Q: The target is a DUF3024 domain-containing protein from Xanthomonadaceae.

Target sequence: MTNFMRNLIHRFRNVVRPRFRIIEVEDDFPEMMESRALYVLSEDGDTWAAAMVCPCGCRTVLHLNLIADQRPCWYLNRQGGGSLTPSVWRRDNCGAHFWFRGGRVYWTPDQPHTLMRDLRLWRG

Starting minibinder sequence: DEEKRQRHYVRNALILVKAGAPGDTPRLEVLADKIEALLARGEDPRAFAERLKPVFREVMRLQYPEQ

Computed backbone of the complex, before any changes:
């Protein structure tokens, strides 16, 4: 594969990899969730839970614990468009495994059909 | 602050049970019943939090079975 073709593939993927919005909610997650959003529950500046529609296209919602003394636990950094640490790995259903960085989903190398997943996210 | 954290534990566990049951499994119904039973006891926040931890861990294991 030539460097020209490789650069075109990377530019295309970067264009179709959408930036998620971080949406703060206080009481509950909405029943209808946007596919390109990370919802964060907070109270008086304390964040305790997050949720997002699974980016793999399985139509389920991923719920992420942000309370530090419960396991598993994720850390949300709001800077730079938002990031979650560690990766999200849903092993019992769709098998989705990704990093959330800069407000974008980055699939791990073991994930199949990642371009189709990015295209579905891009279209909304 | 401790009461707020207890509320967050309870709500987090209930949200996860609802999210983890798109097909209604008997295990999720049992866990939901356990959470409701703990709520009905009216215990002090520290005792309640300790009783809820194993239920929360079990619920999380259904969606994130590693670790």
């Amino acid at each position: 594969m030539t460097n020209f073709m490789r650069n075109l593939i990377h530019r295309f993927r970067n264009v179709v990899r959408p930036r998620f919005r971080i949406i703060e909610v206080e009481d509950d997650f909405p029943e209808m969730m946007e596919s390109r959003a990370l919802y964060v529950l907070s109270e008086d500046g304390d964040t305790w839970a997050a949720a997002m529609v699974c980016p793999c296209g399985c139509r389920t919602v991923l719920h992420l614990n942000l309370i530090a003394d419960q396991r598993p636990c994720w850390y949300l950094n709001r800077q730079g468009g938002g990031s979650l640490t560690p990766s999200v790995w849903r092993r019992d259903n769709c098998g989705a495994h990704f990093w959330f960085r800069g407000g974008r989903v980055y699939w791990t190398p073991d994930q199949p059909h990642t371009l189709m997943r990015d295209l579905r996210l891009w279209r909304g | 602050d401790e009461e707020k954290r207890q509320r967050h534990y309870v709500r987090n566990a209930l949200i996860l049970v609802k999210a983890g049951a798109p097909g209604d499994t008997p295990r999720l119904e049992v866990l939901a019943d356990k959470i409701e039973a703990l709520l009905a006891r009216g215990e002090d926040p520290r005792a309640f939090a300790e009783r809820l931890k194993p239920v929360f861990r079990e619920v999380m294991r259904l969606q994130y079975p590693e670790q």

All structures and binding outcomes here are computed predictions, not measurements.

What does F56Q do to the binding of the starting design?

A: It leaves predicted binding about the same. F56, in the binder's third helix, rests against the target's N65 and Q70, while glutamine keeps only Q70. The binder's Y64 also loses touch with the target's P72. An aromatic ring seems dispensable here, but with no gain, the starting design stays.

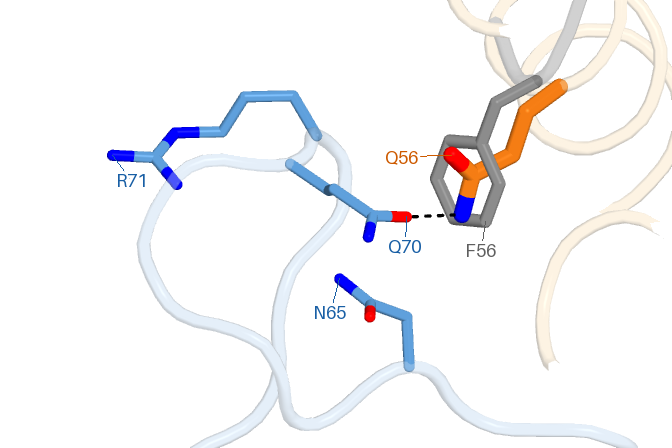
F56Q beside the target's N65, Q70 and R71, with the old side chain gray, the new one orange and target residues blue. Only one of the repeated predictions is pictured each time, with dashes for its possible hydrogen bonds; the description keeps to bonds found in a majority of the models.

Q: If H8S and R11H were the only differences from the starting design, would binding remain the same?

A: No, it is predicted to decrease. In the binder's first helix, H8 hydrogen-bonds to the target's E43, R11 hydrogen-bonds to the backbone of its D27, and both lie against its W48. Shorter side chains may fall short of these partners, but the variant has no reliable placement, and neither change can be singled out.

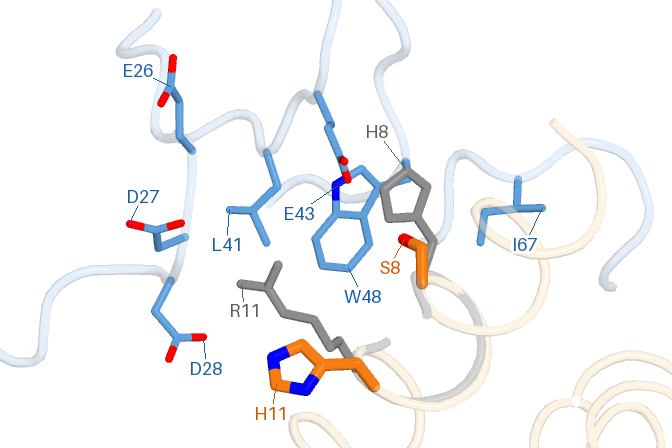
H8S and R11H laid onto the earlier pose, near the target's D27, E43 and W48.

Q: Does R11K leave binding intact?

A: Yes, it is essentially untouched in the prediction. Lysine keeps the contact with the target's W48 and trades arginine's hydrogen bond to the D27 backbone for a salt bridge with D27. Either long, positive side chain appears to suit this spot. The starting design is kept.

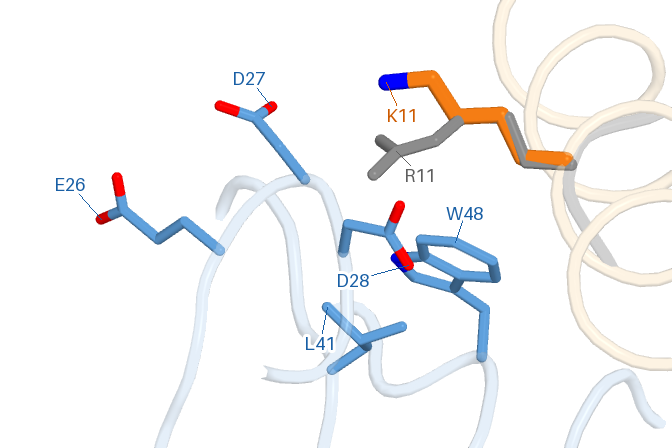
R11K with the target's D27, D28 and W48.

Q: What happens to binding with R7W and H8N?

A: Predicted binding is impaired. The binder's R7 forms a salt bridge with the target's E43, the same residue that H8 bonds to. Tryptophan has no charge, and asparagine lacks histidine's ring to lay against the target's W48. Either loss could matter, but the modelled pose is too uncertain to say what the new residues touch.

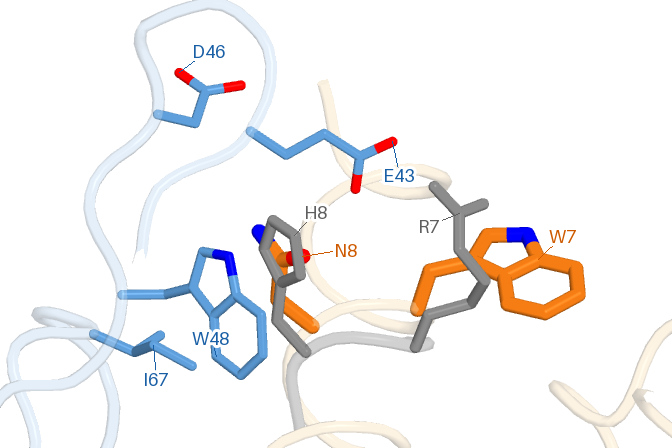
R7W and H8N near the target's E43, D46 and W48.

Q: With H8Y and F56L as the only differences, would binding hold steady?

A: No, it is expected to fall. Tyrosine is bulkier than the histidine that fits against the target's E43 and W48, and leucine removes the ring beside its N65 and Q70. No dependable pose emerges. The earlier tolerance of glutamine at binder position 56 casts suspicion on H8Y, though this pair cannot settle it.

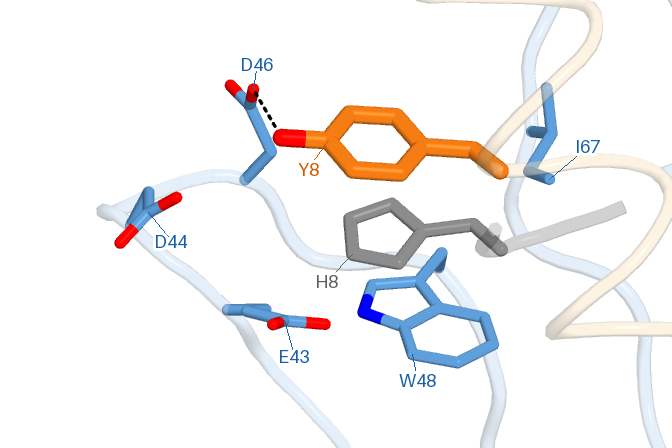
H8Y near the target's E43, W48 and I67.

Q: Does binding survive P65V?

A: Yes, and it is predicted to improve greatly. P65, in the binder's tail loop, lies against the target's R91 and D92. Valine contacts W89 and R91 and forms a backbone-to-backbone hydrogen bond with W89. Proline has no amide hydrogen to donate, so replacing it plausibly frees the tail to pair with this target loop.

Elsewhere, the binder's R61 backbone bonds to the target's R91, Y64 shifts from the target's P72 to V88, and N12 bonds to the target's W48 backbone, although E66 loses its salt bridge with R91. This becomes the best design so far.

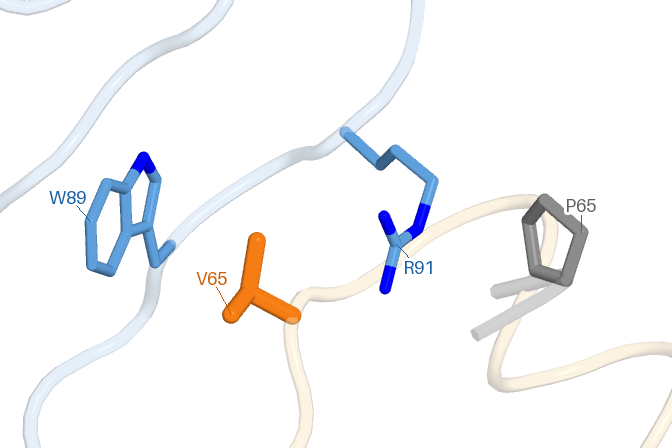
P65V with the target's W89 and R91, the old binder laid onto the new pose.

Q: How do E3A and K4R affect that design's binding?

A: They weaken it in the prediction. The binder's E3 has no stable target contact, nor does alanine. K4 touches the target's E43 and forms salt bridges with D44 and D46. Arginine keeps E43 and D46 but misses D44, while the binder's R11 gains a bridge to E43. These shifts do not clearly explain the decline, and the pair is dropped.

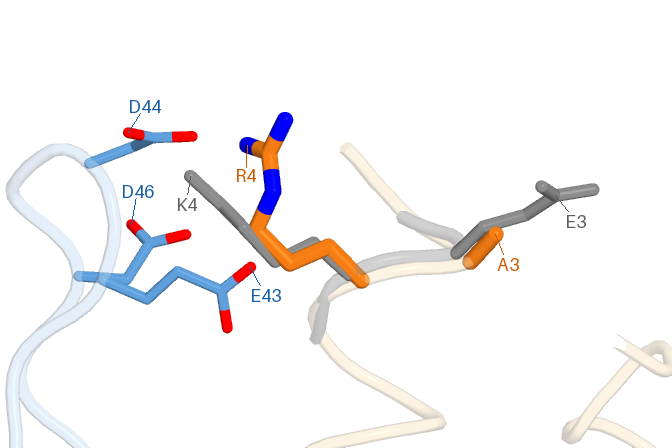
E3A and K4R with the target's E43, D44 and D46.

Q: If only R61Q and L62D were added to the best design so far, would binding be unchanged?

A: No, it is predicted to increase. Both sit in the binder's third helix. Position 61 keeps its backbone hydrogen bond to the target's R91, and position 62 only grazes R91 and D92, before and after. Farther away, the binder's N12 trades its bond to the target's W48 backbone for bonds to H63 and Q70, and the binder's K53 bonds to the target's D69 backbone.

Less positive charge near the target's R91 may help, but neither change can take the credit alone. Both are carried forward.

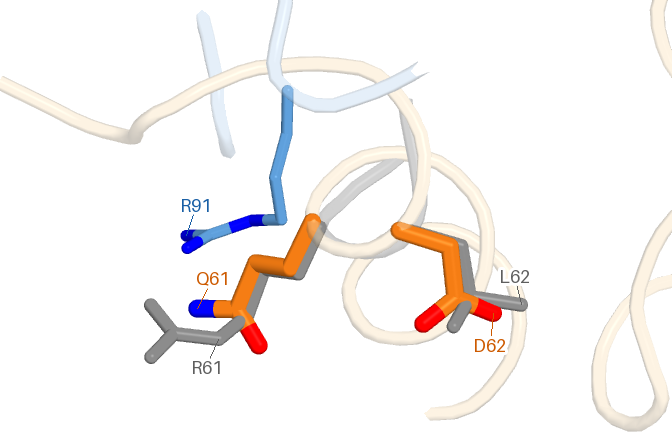
R61Q and L62D beside the target's R91.

Q: Do H8F and F56M preserve binding?

A: No, predicted binding drops sharply. Phenylalanine at binder position 8 still touches the target's E43 and W48, but cannot make histidine's hydrogen bond to E43. Methionine at 56 loses the target's N65 and only brushes Q70. The binder's R11 and N12 also come away from W48. The missing hydrogen bond is a plausible cause, though F56M may contribute.

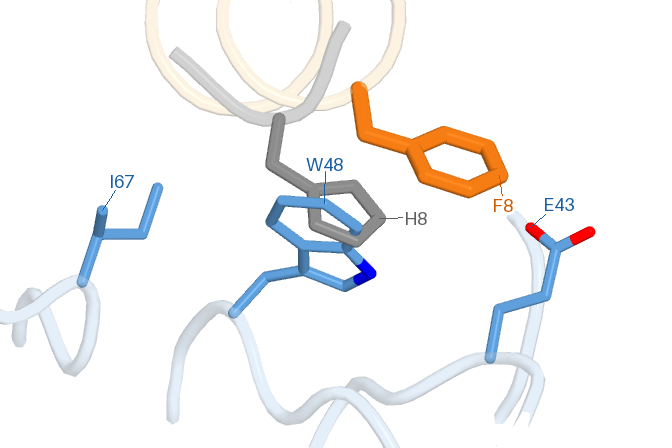
H8F with the target's E43, W48 and I67.

Q: What is the effect of I15V and K18I?

A: Modelled binding is much weaker. The binder's I15 nestles among the target's F29, W48 and H63, whereas valine, one carbon smaller, reaches only F29. K18 forms a salt bridge with the target's D28, and isoleucine finds no lasting partner. The first helix thus loses both nonpolar contact and a charge pair, with the share of each unknown.

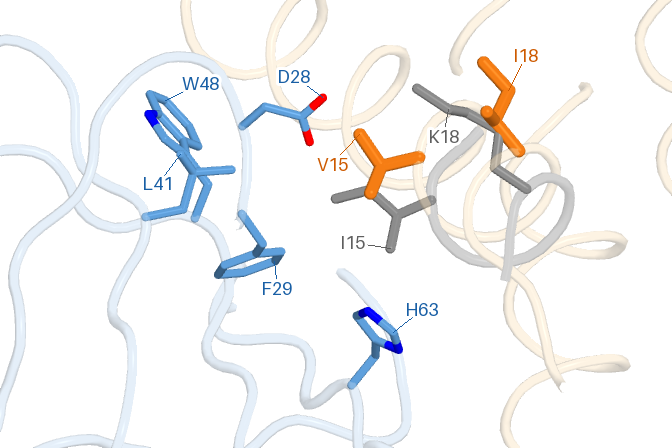
I15V and K18I with the target's D28, F29, W48 and H63.

Q: Would binding stay the same with just E58D and V65P?

A: No, a large decrease is predicted. Binder position 58 makes no persistent target contact with either acid. Proline at 65 gives up valine's backbone bond to the target's W89 and its contacts with W89 and R91, touching D92 instead. The binder's residues 62 and 63 find new backbone bonds, apparently without compensating. E58D is not tested separately, but the result mirrors the gain from P65V alone.

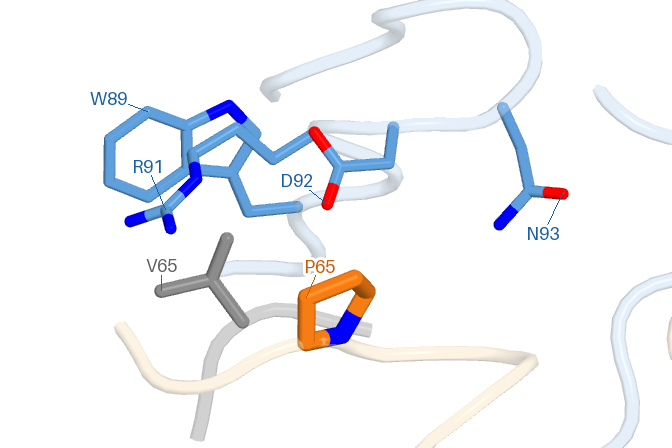
V65P with the target's W89, R91, D92 and N93.

Q: Is binding retained with R11N and L16M?

A: No, it is expected to suffer badly. The binder's R11 reaches the target's D27 backbone and W48, and L16 touches the target's H63. Neither replacement holds a steady contact. Given that lysine is tolerated at 11, asparagine may be too short or lack the needed charge, although L16M could also be responsible.

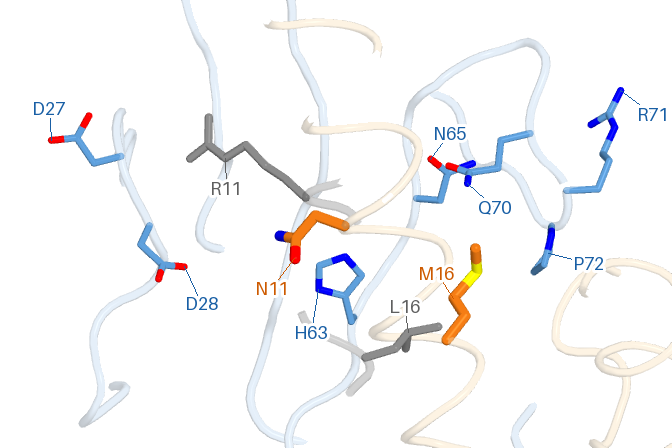
R11N and L16M near the target's D27, D28, H63 and N65.

Q: What does H8Y do on its own?

A: It severely impairs predicted binding. Tyrosine still lies against the target's E43 and W48, but the hydrogen bond to E43 is gone. The binder's N12 loses its bonds to the target's H63 and Q70, and a new salt bridge from the binder's R11 to E43 does not rescue the design.

This isolates position 8. Histidine seems to offer a compact ring with a well-placed hydrogen-bonding group, a combination that serine, asparagine, phenylalanine and tyrosine each lack in part.

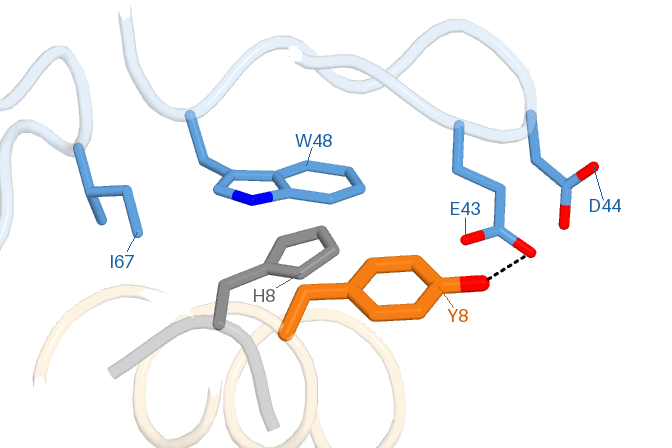
H8Y with the target's E43, D44, W48 and I67.

Q: If R7Y were the sole difference, would binding remain the same?

A: No, it is computed to decrease. The binder's R7 loses its salt bridge to the target's E43, and tyrosine settles on nothing in its place. The neighboring H8 also loses some contact with E43. Positive charge appears more useful here than an aromatic ring, which fits the earlier design containing R7W.

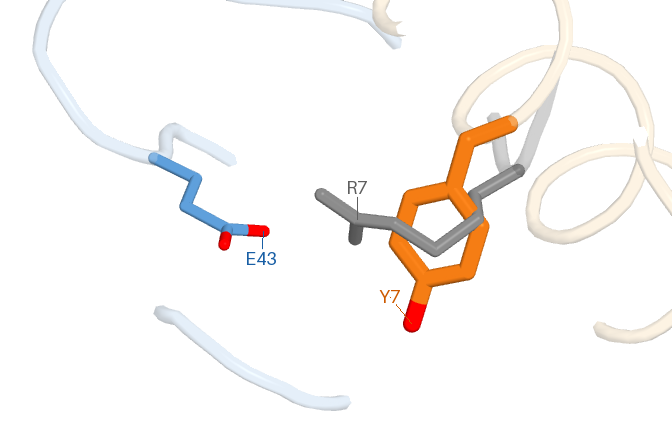
R7Y beside the target's E43.

Q: Do D62L and Q63L leave binding intact?

A: Yes, the prediction hardly moves. Binder position 62 remains at the fringe of the target's R91 and D92. Leucine at 63 loses glutamine's contact with D92 but keeps the backbone-to-backbone bond with R91. The backbone probably matters more than the side chains along this stretch. The best design so far keeps D62 and Q63.

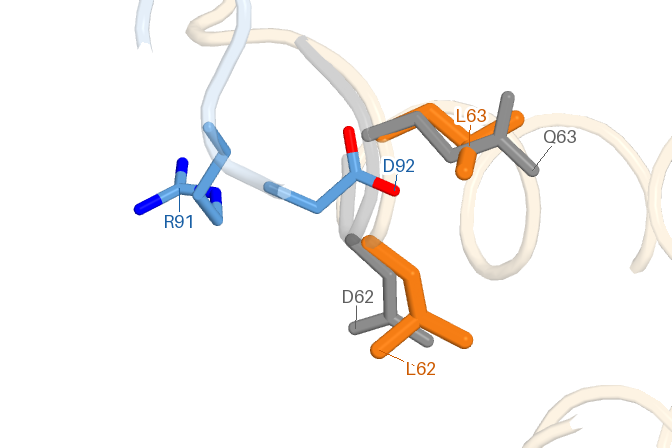
D62L and Q63L with the target's R91 and D92.

Q: How does binding respond to K4R and P45A?

A: It is greatly enhanced in the prediction. In this background, the binder's K4 touches the target's E43 and forms a salt bridge with D46. Arginine keeps those and adds a bridge to D44, while the binder's R11 gains one to E43. Position 45, in a binder loop, has no steady target contact either way.

Arginine's broad charged tip may suit this acidic cluster, yet K4R paired with E3A fares worse and misses D44. The benefit may therefore depend on context, or come from P45A altering the loop. Both changes are carried forward.

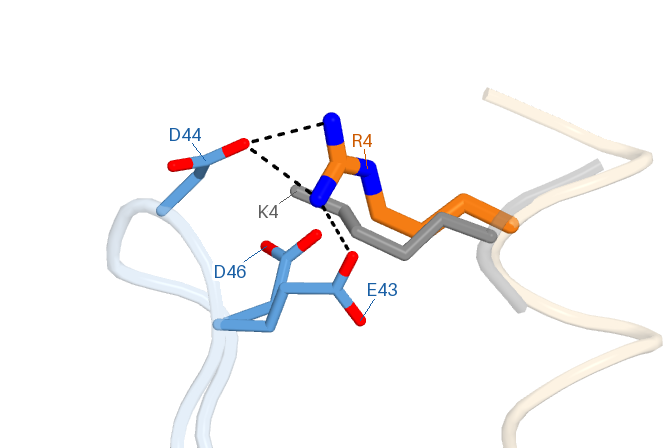
K4R with the target's E43, D44 and D46.

Q: With I15S and Y64V as the only differences, would binding be maintained?

A: No, it is predicted to fall steeply. Small, polar serine replaces the binder's I15 among the target's F29, W48 and H63. The binder's Y64 hydrogen-bonds to the target's H63 backbone and lies against L64, W74, V88 and R90, and valine has neither its hydroxyl nor its reach. Both changes plausibly remove anchors, but without a trustworthy pose their effects cannot be separated.

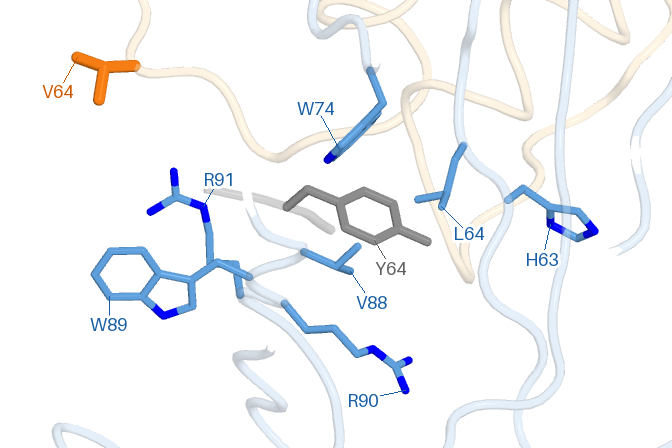
Y64V laid onto the earlier pose, among the target's H63, L64, W74, V88 and R90.

Q: Do R4E and E66V leave binding intact?

A: No, expected binding is far weaker. Glutamate at binder position 4 loses the salt bridges to the target's D44 and D46 and puts a negative charge close to E43. Valine at 66 keeps the contact with the target's P72 but loses E66's salt bridge to R71. The binder's K18 also parts from the target's D28. Repulsion and lost charge pairs probably both contribute.

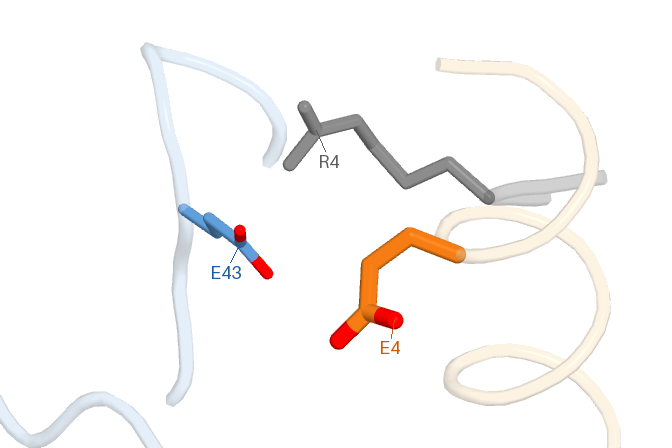
R4E near the target's E43, the old binder laid onto the new pose.

Q: Which design is best overall?

A: The one carrying K4R, P45A, R61Q, L62D and P65V. It is predicted to bind far better than the start, with a confidently modelled interface.

Final sequence: DEERRQRHYVRNALILVKAGAPGDTPRLEVLADKIEALLARGEDARAFAERLKPVFREVMQDQYVEQ

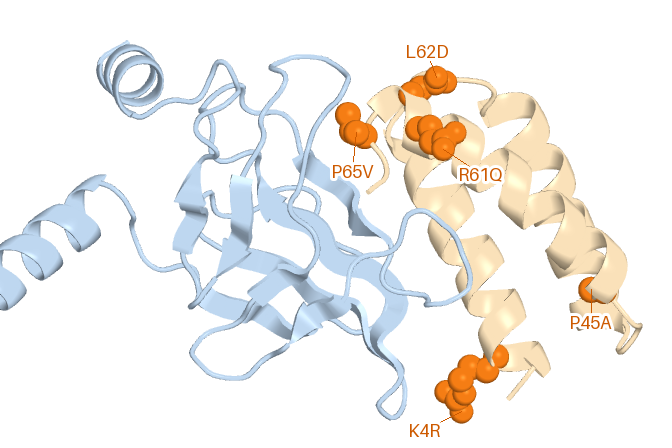
The final complex, with the target pale blue, the binder pale orange and side chains that differ from the start as orange spheres.

Q: What does this target want from a binder?

A: The predictions favor a first helix that presents positive charge to the target's acidic residues: position 4 toward D44 and D46, arginine at 7 and a long basic side chain at 11 near E43 and D27, and lysine at 18 toward D28. Histidine at 8 bonds to E43 and rests on W48, while isoleucine at 15 fills the space among F29, W48 and H63. The binder's Y9 and N12, never varied, add hydrogen bonds to the target's D69, N65 and Q70.

In the tail, they favor tyrosine at 64 against the target's W74 and V88, valine at 65 with its backbone free to pair with W89, and glutamate at 66 facing R71. Binder positions 56, 62 and 63 appear more forgiving.

The clearest things to avoid are proline at 65 and tyrosine at 7 or 8. On the evidence of paired changes, the predictions also disfavor other replacements for H8, an acid at 4, shorter side chains at 11, 15 or 64, and removing the charge at 18 or 66.